Mutations in a minibinder against a Flavobacteriaceae NlpE-like protein

Target, an NlpE-like protein from Flavobacteriaceae: MKKNTLLLLILIFTISCNLSNDCGECFTPPRQFNFDFVDKDTEENLFVNDTFDKDAVTVFDENDEDVNFQMVFYNEKYILSIAEIGWNTEPKTYTIKLSDDVLIVFELDMSTVSSDCCTYFEVENFTLQTYEHTESPTTGIIQVKI

Starting binder: SEQAAISKIQEIIFILQNKLSKPLSKEELEILYEIADSAQKYAEENIEKEKVSYQLKLLEVIIGYLKQKIANQ

Co-folded model of the target and the binder:
């Protein structure tokens, strides 16, 4: 049997297997990363009490490239919402600069999972340095105590 | 008030996004769809569009995904 004929057969089989899964444009947006920054003693939101200026916040990656975010007013407090970082499947480190003196540094590792003809994103690792944090089981909001 | 309604819709969006981060059964997807659809209709009918435009954009994406996911089950 010629080697070129065998290679063609292998290519045909792999193409056929992939074509049976017609899942072209089915994807969900990855999880948003929503942060509630609070005083560790009072649990008061640190933007509402003017400890941090919501208009001075920046978010950037390990290459000092800006990361888009939204300040969301919710339940009488400001939540920092980052939607872009869940799309990246390589492990990355991000910094939220709350002030010149307060930096929130976390590592994020996302992966893709295929299920029922759709692709979704899963958190493999989330590690936040320095500050205690908890995640709401209901909303997924990450409360960071400063 | 209108601010309280917008905050309730935003809370629903946070809950939906959190639950969609993991595989769900068809029954769970259908429940989430009804919640998202109800929130969207309420916002469209009761809140000035420009005040809730951000939440409506998020709900549109969530509803689209849920419809597609349910149809593929």
């Amino acid at each position: 049997m010629k080697k070129n004929t065998l290679l063609l057969l292998i290519l045909i089989f792999t193409i056929s297997c992939n074509l049976s899964n017609d899942c072209g444009e089915c994807f969900t947006p990855p999880r948003q990363f929503n942060f509630d920054f609070v005083d560790k003693d009072t649990e008061e939101n640190l933007f509402v009490n003017d400890t941090f200026d919501k208009d001075a916040v920046t978010v950037f990656d390990e290459n000092d490239e800006d990361v888009n975010f939204q300040m969301v007013f919710y339940n009488e407090k400001y939540i920092l919402s980052i939607a872009e970082i869940g799309w990246n499947t390589e492990p990355k480190t991000y910094t939220i600069k709350l002030s010149d003196d307060v930096l929130i540094v976390f590592e994020l590792d996302m992966s893709t999972v295929s299920s029922d003809c759709c692709t979704y994103f899963e958190v493999e690792n989330f590690t936040l340095q320095t500050y205690e944090h908890t995640e709401s089981p209901t909303t997924g909001i990450i409360q960071v105590k400063i | 008030s209108e601010q309280a309604a917008i905050s309730k819709i935003q809370e629903i969006i946070f809950i939906l996004q959190n639950k969609l981060s993991k595989p769900l059964s068809k029954e769970e997807l259908e429940i989430l769809y009804e919640i998202a659809d109800s929130a969207q209709k309420y916002a469209e009918e009761n809140i000035e569009k420009e005040k809730v435009s951000y939440q409506l954009k998020l709900l549109e994406v969530i509803i689209g995904y849920l419809k597609q996911k349910i149809a593929n089950q």

All structures and binding effects described here come from computational prediction, and none has been measured.

1. Against the target, the S7Y and Y54R mutant is predicted to perform on a par with the parent sequence, meaning the best binder so far. In helix 1, binder Ser7 hydrogen-bonds to the backbone of target Asn75, whereas Tyr7 lies along target Phe73 to Glu76 and hydrogen-bonds to the latter. In helix 3, Arg54 trades tyrosine's packing against target Gln70 and Val72 for a hydrogen bond to Gln70. Gains and losses may cancel, and neither mutation is kept.

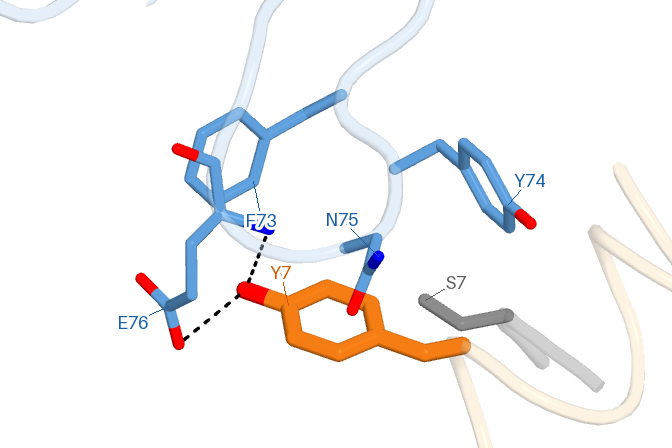
S7Y beside target Phe73, Tyr74, Asn75 and Glu76, with the old side chain gray, the new one orange and target residues blue. Here and below, any dashes link polar atoms that lie close in one sampled model; the discussion ignores those that don't recur across predictions.

2. The modelled interface for S21Q is likely about as good as that of the parent sequence. Binder Ser21, in the loop after helix 1, only grazes target Arg31 and Phe121. The longer glutamine rests against Arg31 and hydrogen-bonds to its backbone, but this brings no clear benefit, so serine stays.

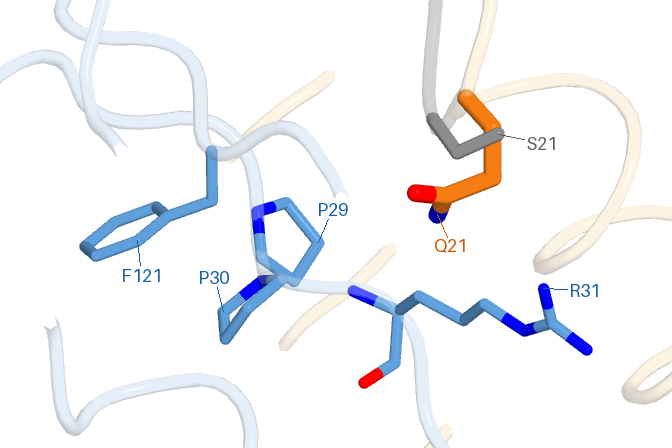
S21Q with target Pro29, Pro30, Arg31 and Phe121.

3. For the F14I and P23M mutant, predicted binding is far weaker than that of the parent sequence. Binder Phe14, on helix 1, sits among target Asn34, Tyr74, Thr139 and Ile141, while loop residue Pro23 meets target Tyr120. The mutant cannot be placed reliably on the target, so its contacts offer no explanation. Both mutations are dropped.

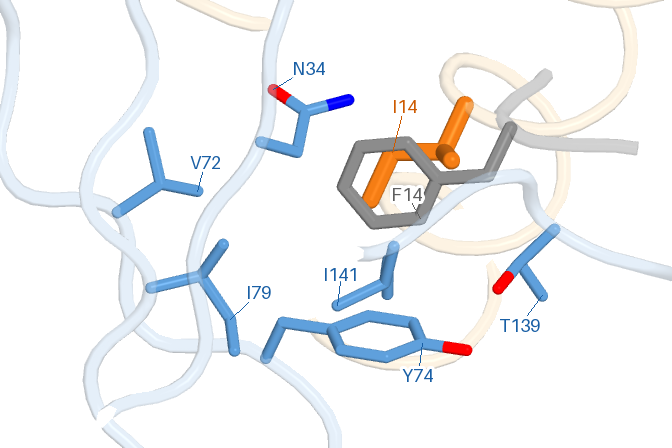
F14I with target Asn34, Val72, Tyr74, Ile79, Thr139 and Ile141.

4. Introducing P23I and L58F leaves the binder's predicted affinity about the same. Ile23 gives up proline's contact with target Tyr120. On helix 3, Phe58 leans on target Pro29 and Gln32, where leucine only brushes Gln32. The binder shifts, gaining contacts around target Arg31 but losing hydrogen bonds to the backbone of target Asn75 and Thr138. Neither mutation is kept.

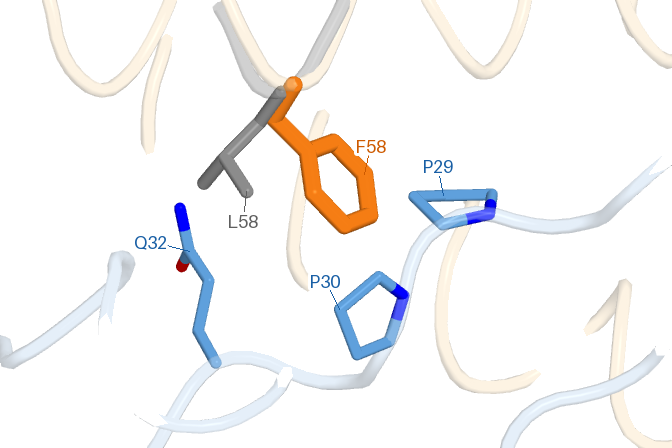
L58F near target Pro29, Pro30 and Gln32, with the old binder laid onto the new pose.

5. Computed binding for Q10Y with K22N shows a large loss relative to the parent sequence. Binder Gln10, on helix 1, lies against target Val72 and Tyr74, and loop residue Lys22 hardly reaches target Tyr120. A tyrosine ring might crowd the first site, but the mutant has no dependable pose and neither mutation is tested alone. Both are discarded.

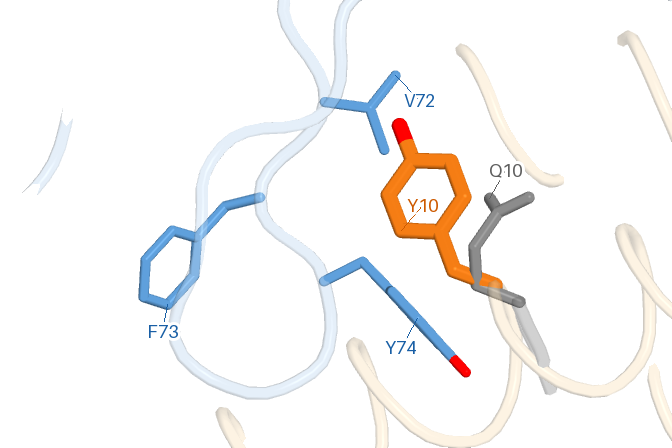
Q10Y with target Val72, Phe73 and Tyr74.

6. Against the target, the K69R mutant is predicted to perform far better than the parent sequence. Near the end of helix 3, binder Lys69 forms a salt bridge with target Asp116 and touches Cys118. Arg69 instead lies against target Tyr120. Its flat guanidinium group suits an aromatic ring, and that pairing is plausibly worth more than the salt bridge. K69R is carried forward.

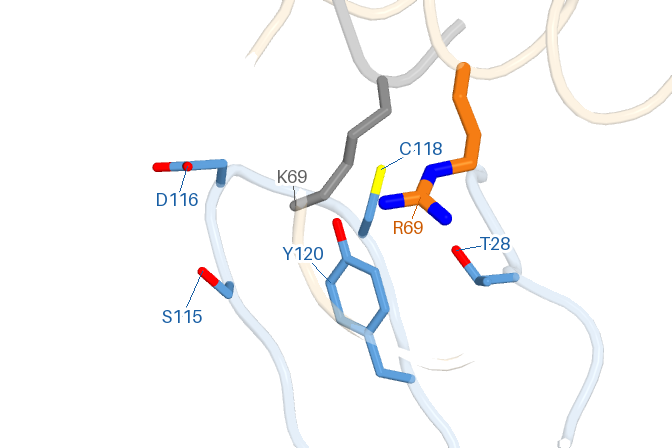
K69R with target Thr28, Ser115, Asp116, Cys118 and Tyr120.

7. The modelled interface for S21Y with Y65T is likely better than that of the parent sequence. In this background binder Ser21 already contacts target Arg31, and Tyr21 offers the same partner a broader, aromatic surface. On helix 3, Tyr65 meets target Pro29, whereas the smaller Thr65 meets Thr28. Binder Asn18 also gains packing against target Thr138. Either mutation could be responsible, and both are carried forward.

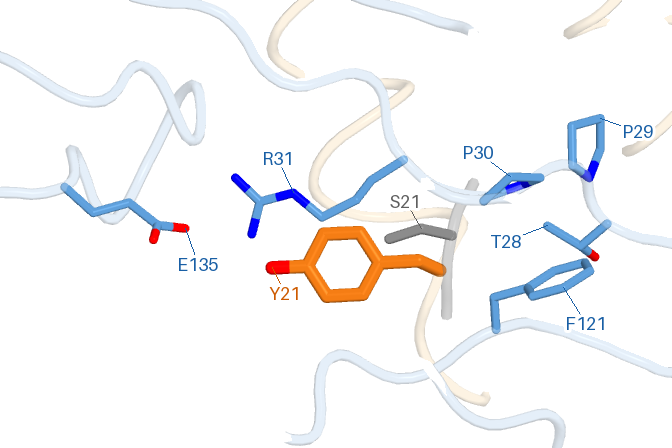
S21Y with target Thr28, Pro29, Pro30, Arg31, Phe121 and Glu135.

8. For the F14L and Q17D mutant, predicted binding is stronger than that of the parent sequence. Binder Leu14 keeps phenylalanine's target partners, Asn34, Tyr74, Thr139 and Ile141, so a ring appears unnecessary. A turn further along helix 1, Asp17 retains glutamine's contact with target Gln32, adds a hydrogen bond to its backbone and reaches target Arg31, whose positive charge should suit a carboxylate. Both mutations join the parent sequence, with their separate contributions unknown.

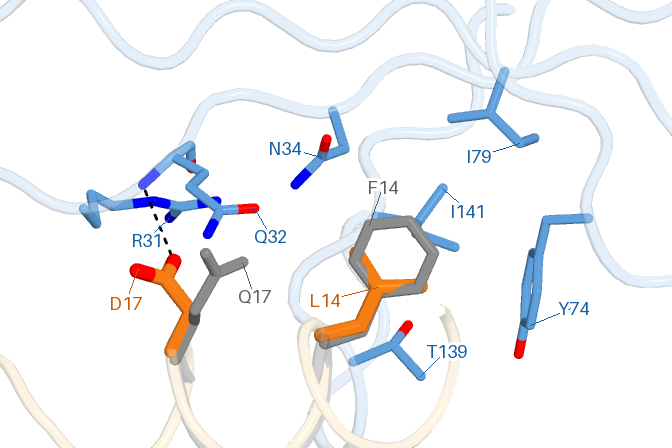
F14L and Q17D with target Arg31, Gln32, Asn34, Tyr74, Ile79, Thr139 and Ile141.

9. Introducing E11V lowers the binder's predicted affinity. Glutamate and valine at this helix 1 position both rest on target Tyr74, so the contacts do not explain the loss. Valine's lower helix propensity or the removal of a charge might contribute. Glu11 stays.

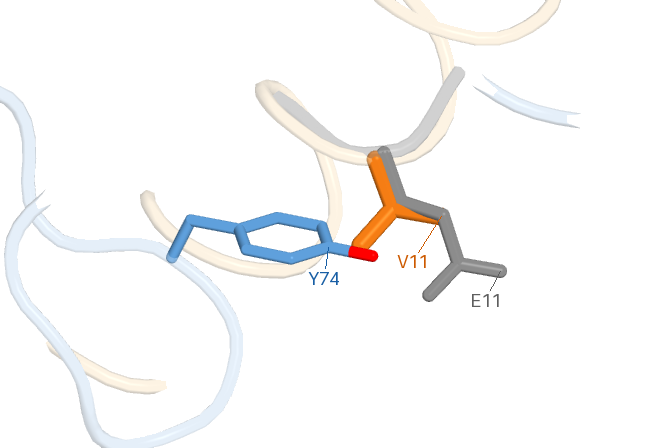
E11V beside target Tyr74.

10. Computed binding for K57E comes out level with the parent sequence. Binder Lys57, on helix 3, forms a salt bridge with target Glu84, while Glu57 finds no lasting partner. Elsewhere, binder Arg69 gains a hydrogen bond to target Thr28 and some packing is lost. Tolerance of a charge reversal suggests that the bridge contributes little. The mutation is not kept.

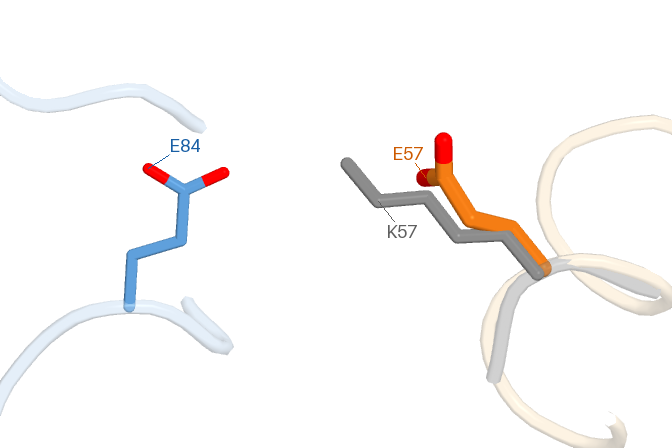
K57E beside target Glu84.

11. Against the target, the Q3K and D17Q mutant is predicted to perform far worse than the parent sequence. Early in helix 1, Lys3 reaches target Phe73, where glutamine has no stable contact. Gln17 loses aspartate's contact with target Arg31 and its hydrogen bond to the Gln32 backbone, and binder Leu14, Tyr54 and Leu58 each lose some packing. Removing Asp17 is the likelier cause, though it is not isolated. Both mutations are dropped.

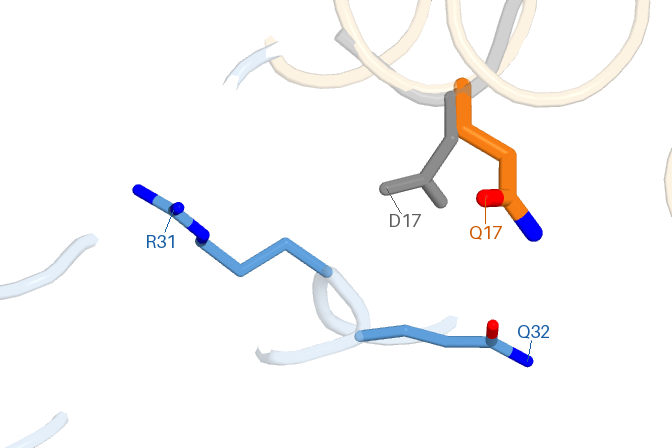
D17Q with target Arg31 and Gln32.

12. The modelled interface for L58K with I62M is likely worse than that of the parent sequence. On helix 3, Lys58 contacts target Gln32 as leucine does, and Met62, like isoleucine, only skims it. Binder Asp17 gains a hydrogen bond to Gln32, but binder Tyr54 and Thr65 lose packing against target Ser81 and Pro29, respectively. Partly burying lysine's charge may be costly. Neither mutation is kept.

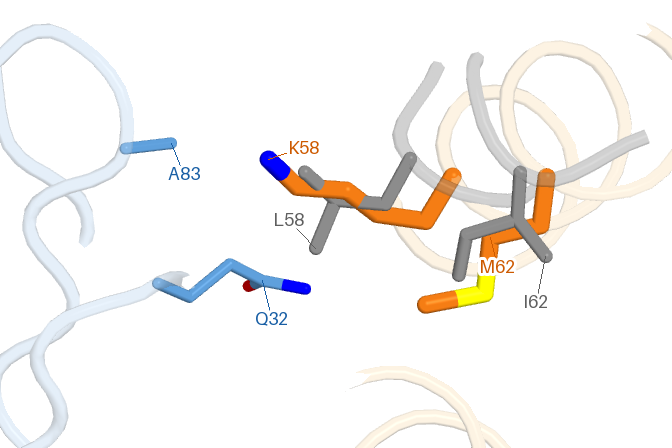
L58K and I62M with target Gln32 and Ala83.

13. For the N18S and P23W mutant, predicted binding is far weaker than that of the parent sequence. Binder Asn18, on helix 1, hydrogen-bonds to the backbone of target Pro137 and Thr138 and fits against Thr138 and Thr139. The shorter serine keeps only the Thr138 hydrogen bond. In the loop, Trp23 makes only glancing contact with target Ser115 and Asp116, where proline rests on Ser115. Either loss could matter, and both mutations are discarded.

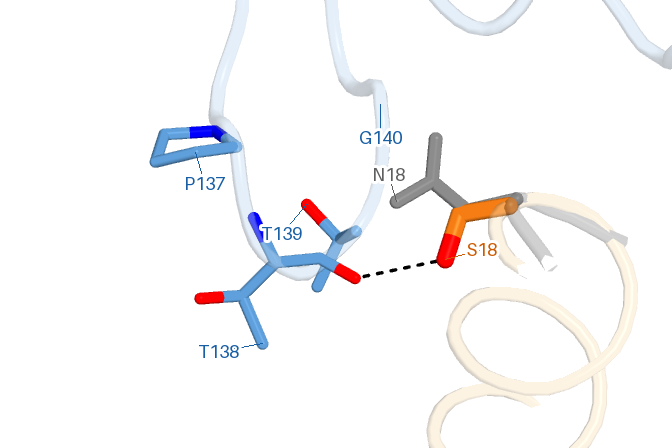
N18S with target Pro137, Thr138, Thr139 and Gly140.

14. Introducing Y21S and Y54K sharply lowers the binder's predicted affinity. Ser21 still contacts target Arg31, though with less surface to offer. Binder Tyr54 covers target Gln70, Val72 and Ser81 and hydrogen-bonds to Ser81, whereas Lys54 scarcely reaches Gln70. The contacts change more at position 54, but both lost rings may count. The parent sequence stands.

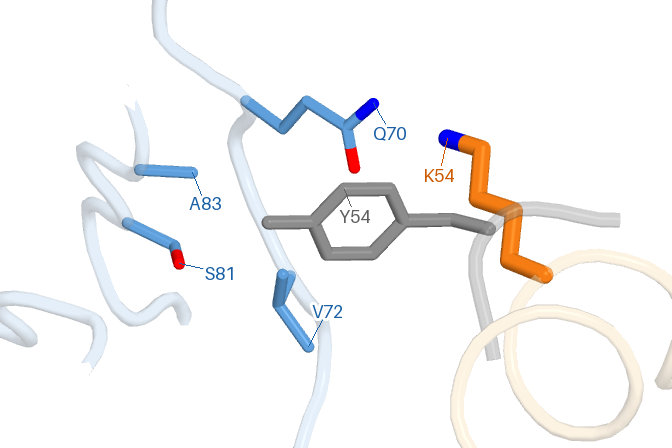
Y54K with target Gln70, Val72, Ser81 and Ala83.

15. Computed binding for D17Q with R69K shows a large loss relative to the parent sequence. Gln17 again loses aspartate's hold on target Arg31 and Gln32. Binder Arg69 by now lies against target Cys26, Cys118 and Tyr120 and hydrogen-bonds to Tyr120. Lys69 hydrogen-bonds to target Thr28 and Tyr120 but packs only against Thr28. The result agrees with mutants 6 and 11, and neither reversion is kept.

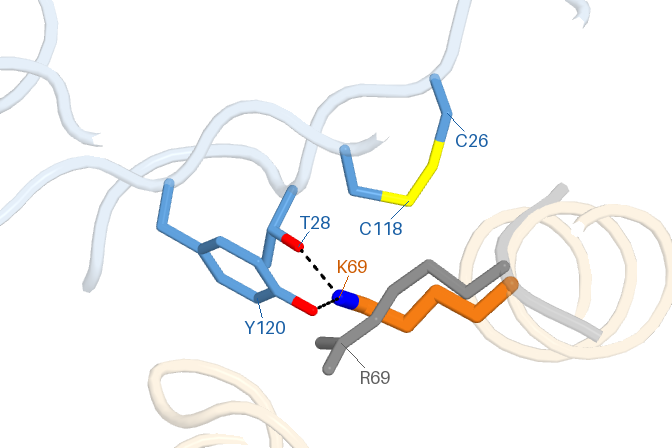
R69K with target Cys26, Thr28, Cys118 and Tyr120.

16. Against the target, the Y54S mutant is predicted to perform far worse than the parent sequence. Serine retains only a faint contact with target Gln70, giving up Val72 and Ser81, and binder Leu14, Pro23 and Leu58 also lose packing. This single mutation shows that Tyr54 matters in the model. Since arginine is tolerated alongside S7Y in mutant 1, the need may be for a large, flat, hydrogen-bonding group. Tyr54 stays.

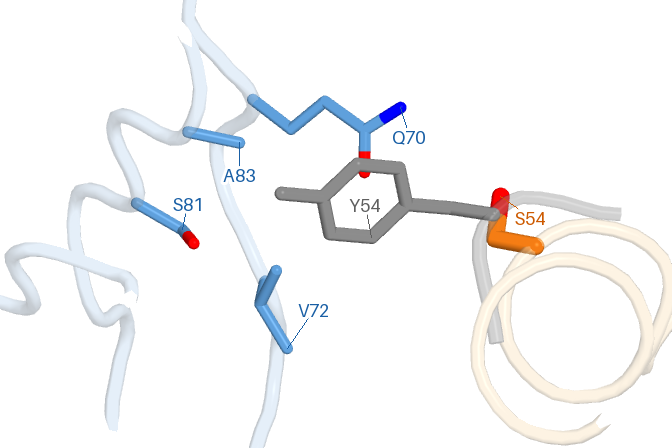
Y54S with target Gln70, Val72, Ser81 and Ala83.

17. The modelled interface for E11F with R69S is likely far worse than that of the parent sequence. Phe11 keeps glutamate's contact with target Tyr74 and adds Thr139. Ser69 touches target Cys26 and hydrogen-bonds to the Phe27 backbone, but lacks arginine's reach to Cys118 and Tyr120. The binder shifts, and its Asn18 and Gln68 lose packing. Removing Arg69 is a plausible cause, although Glu11 may matter too. Both mutations are dropped.

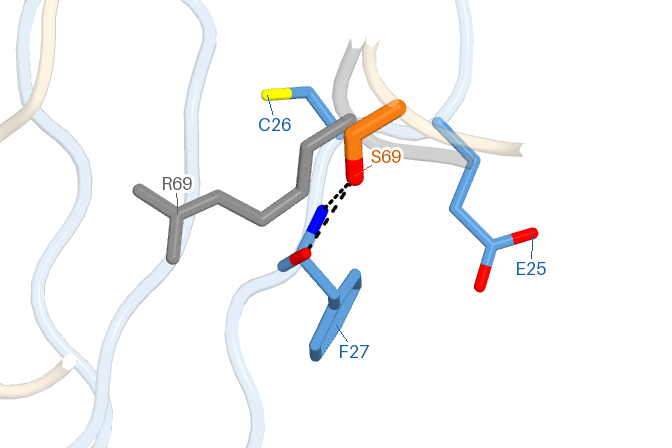
R69S near target Glu25, Cys26 and Phe27, with the old binder laid onto the new pose.

18. For the L24K and Q73K mutant, predicted binding is on par with that of the parent sequence. Binder Leu24, in the loop, and Gln73, at the C-terminus, both graze target Asp116. Lys24 has no consistent partner, while Lys73 forms a salt bridge with Asp116. A charge pair at a presumably mobile chain end may be worth little. Neither mutation is kept.

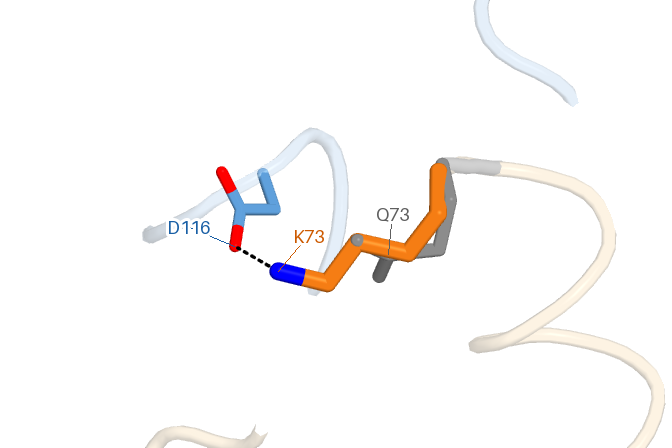
Q73K beside target Asp116.

The best design overall is mutant 8, which carries F14L, Q17D, S21Y, Y65T and K69R. It is predicted to bind far better than the starting binder, and its interface is modelled with confidence.

Final binder: SEQAAISKIQEIILILDNKLYKPLSKEELEILYEIADSAQKYAEENIEKEKVSYQLKLLEVIIGTLKQRIANQ

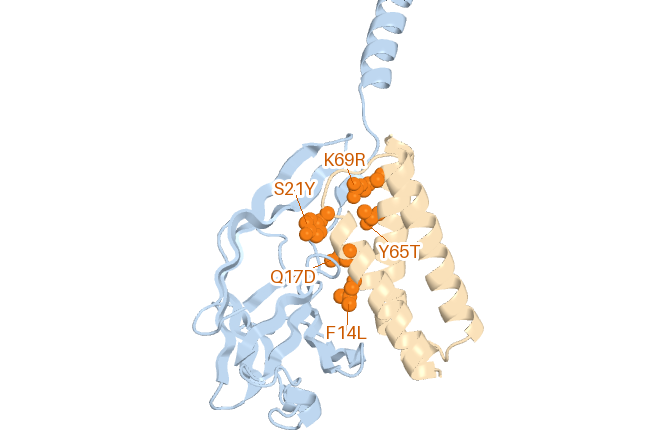
The final complex, with the target pale blue, the binder pale orange and the side chains that differ from the start as orange spheres.

The predictions favor a binder that engages this target through helices 1 and 3. The clearest evidence is on helix 3, where single mutations support arginine at position 69, against target Cys26, Cys118 and Tyr120, and tyrosine at position 54, across target Gln70, Val72 and Ser81. Designs with lysine or serine at either position fare much worse.

On helix 1, the predictions favor aspartate at 17 beside target Arg31 and Gln32, leucine at 14 between target Tyr74 and Ile141, and asparagine at 18 to reach the backbone of target Pro137 and Thr138. Tyrosine at loop position 21, threonine at 65 and a hydrophobic residue at 58 complete the preferred set, although all these choices rest on paired mutations. Glutamate at 11 outperforms valine in a direct comparison.

The predictions also argue against the pairs F14I with P23M, Q10Y with K22N, N18S with P23W, and L58K with I62M, and against returning position 17 to glutamine. Salt bridges to target Glu84 or Asp116 appear to add little, so the models favor preserving close packing and the backbone hydrogen bonds of binder Asp17 and Asn18 over pursuing those charge pairs.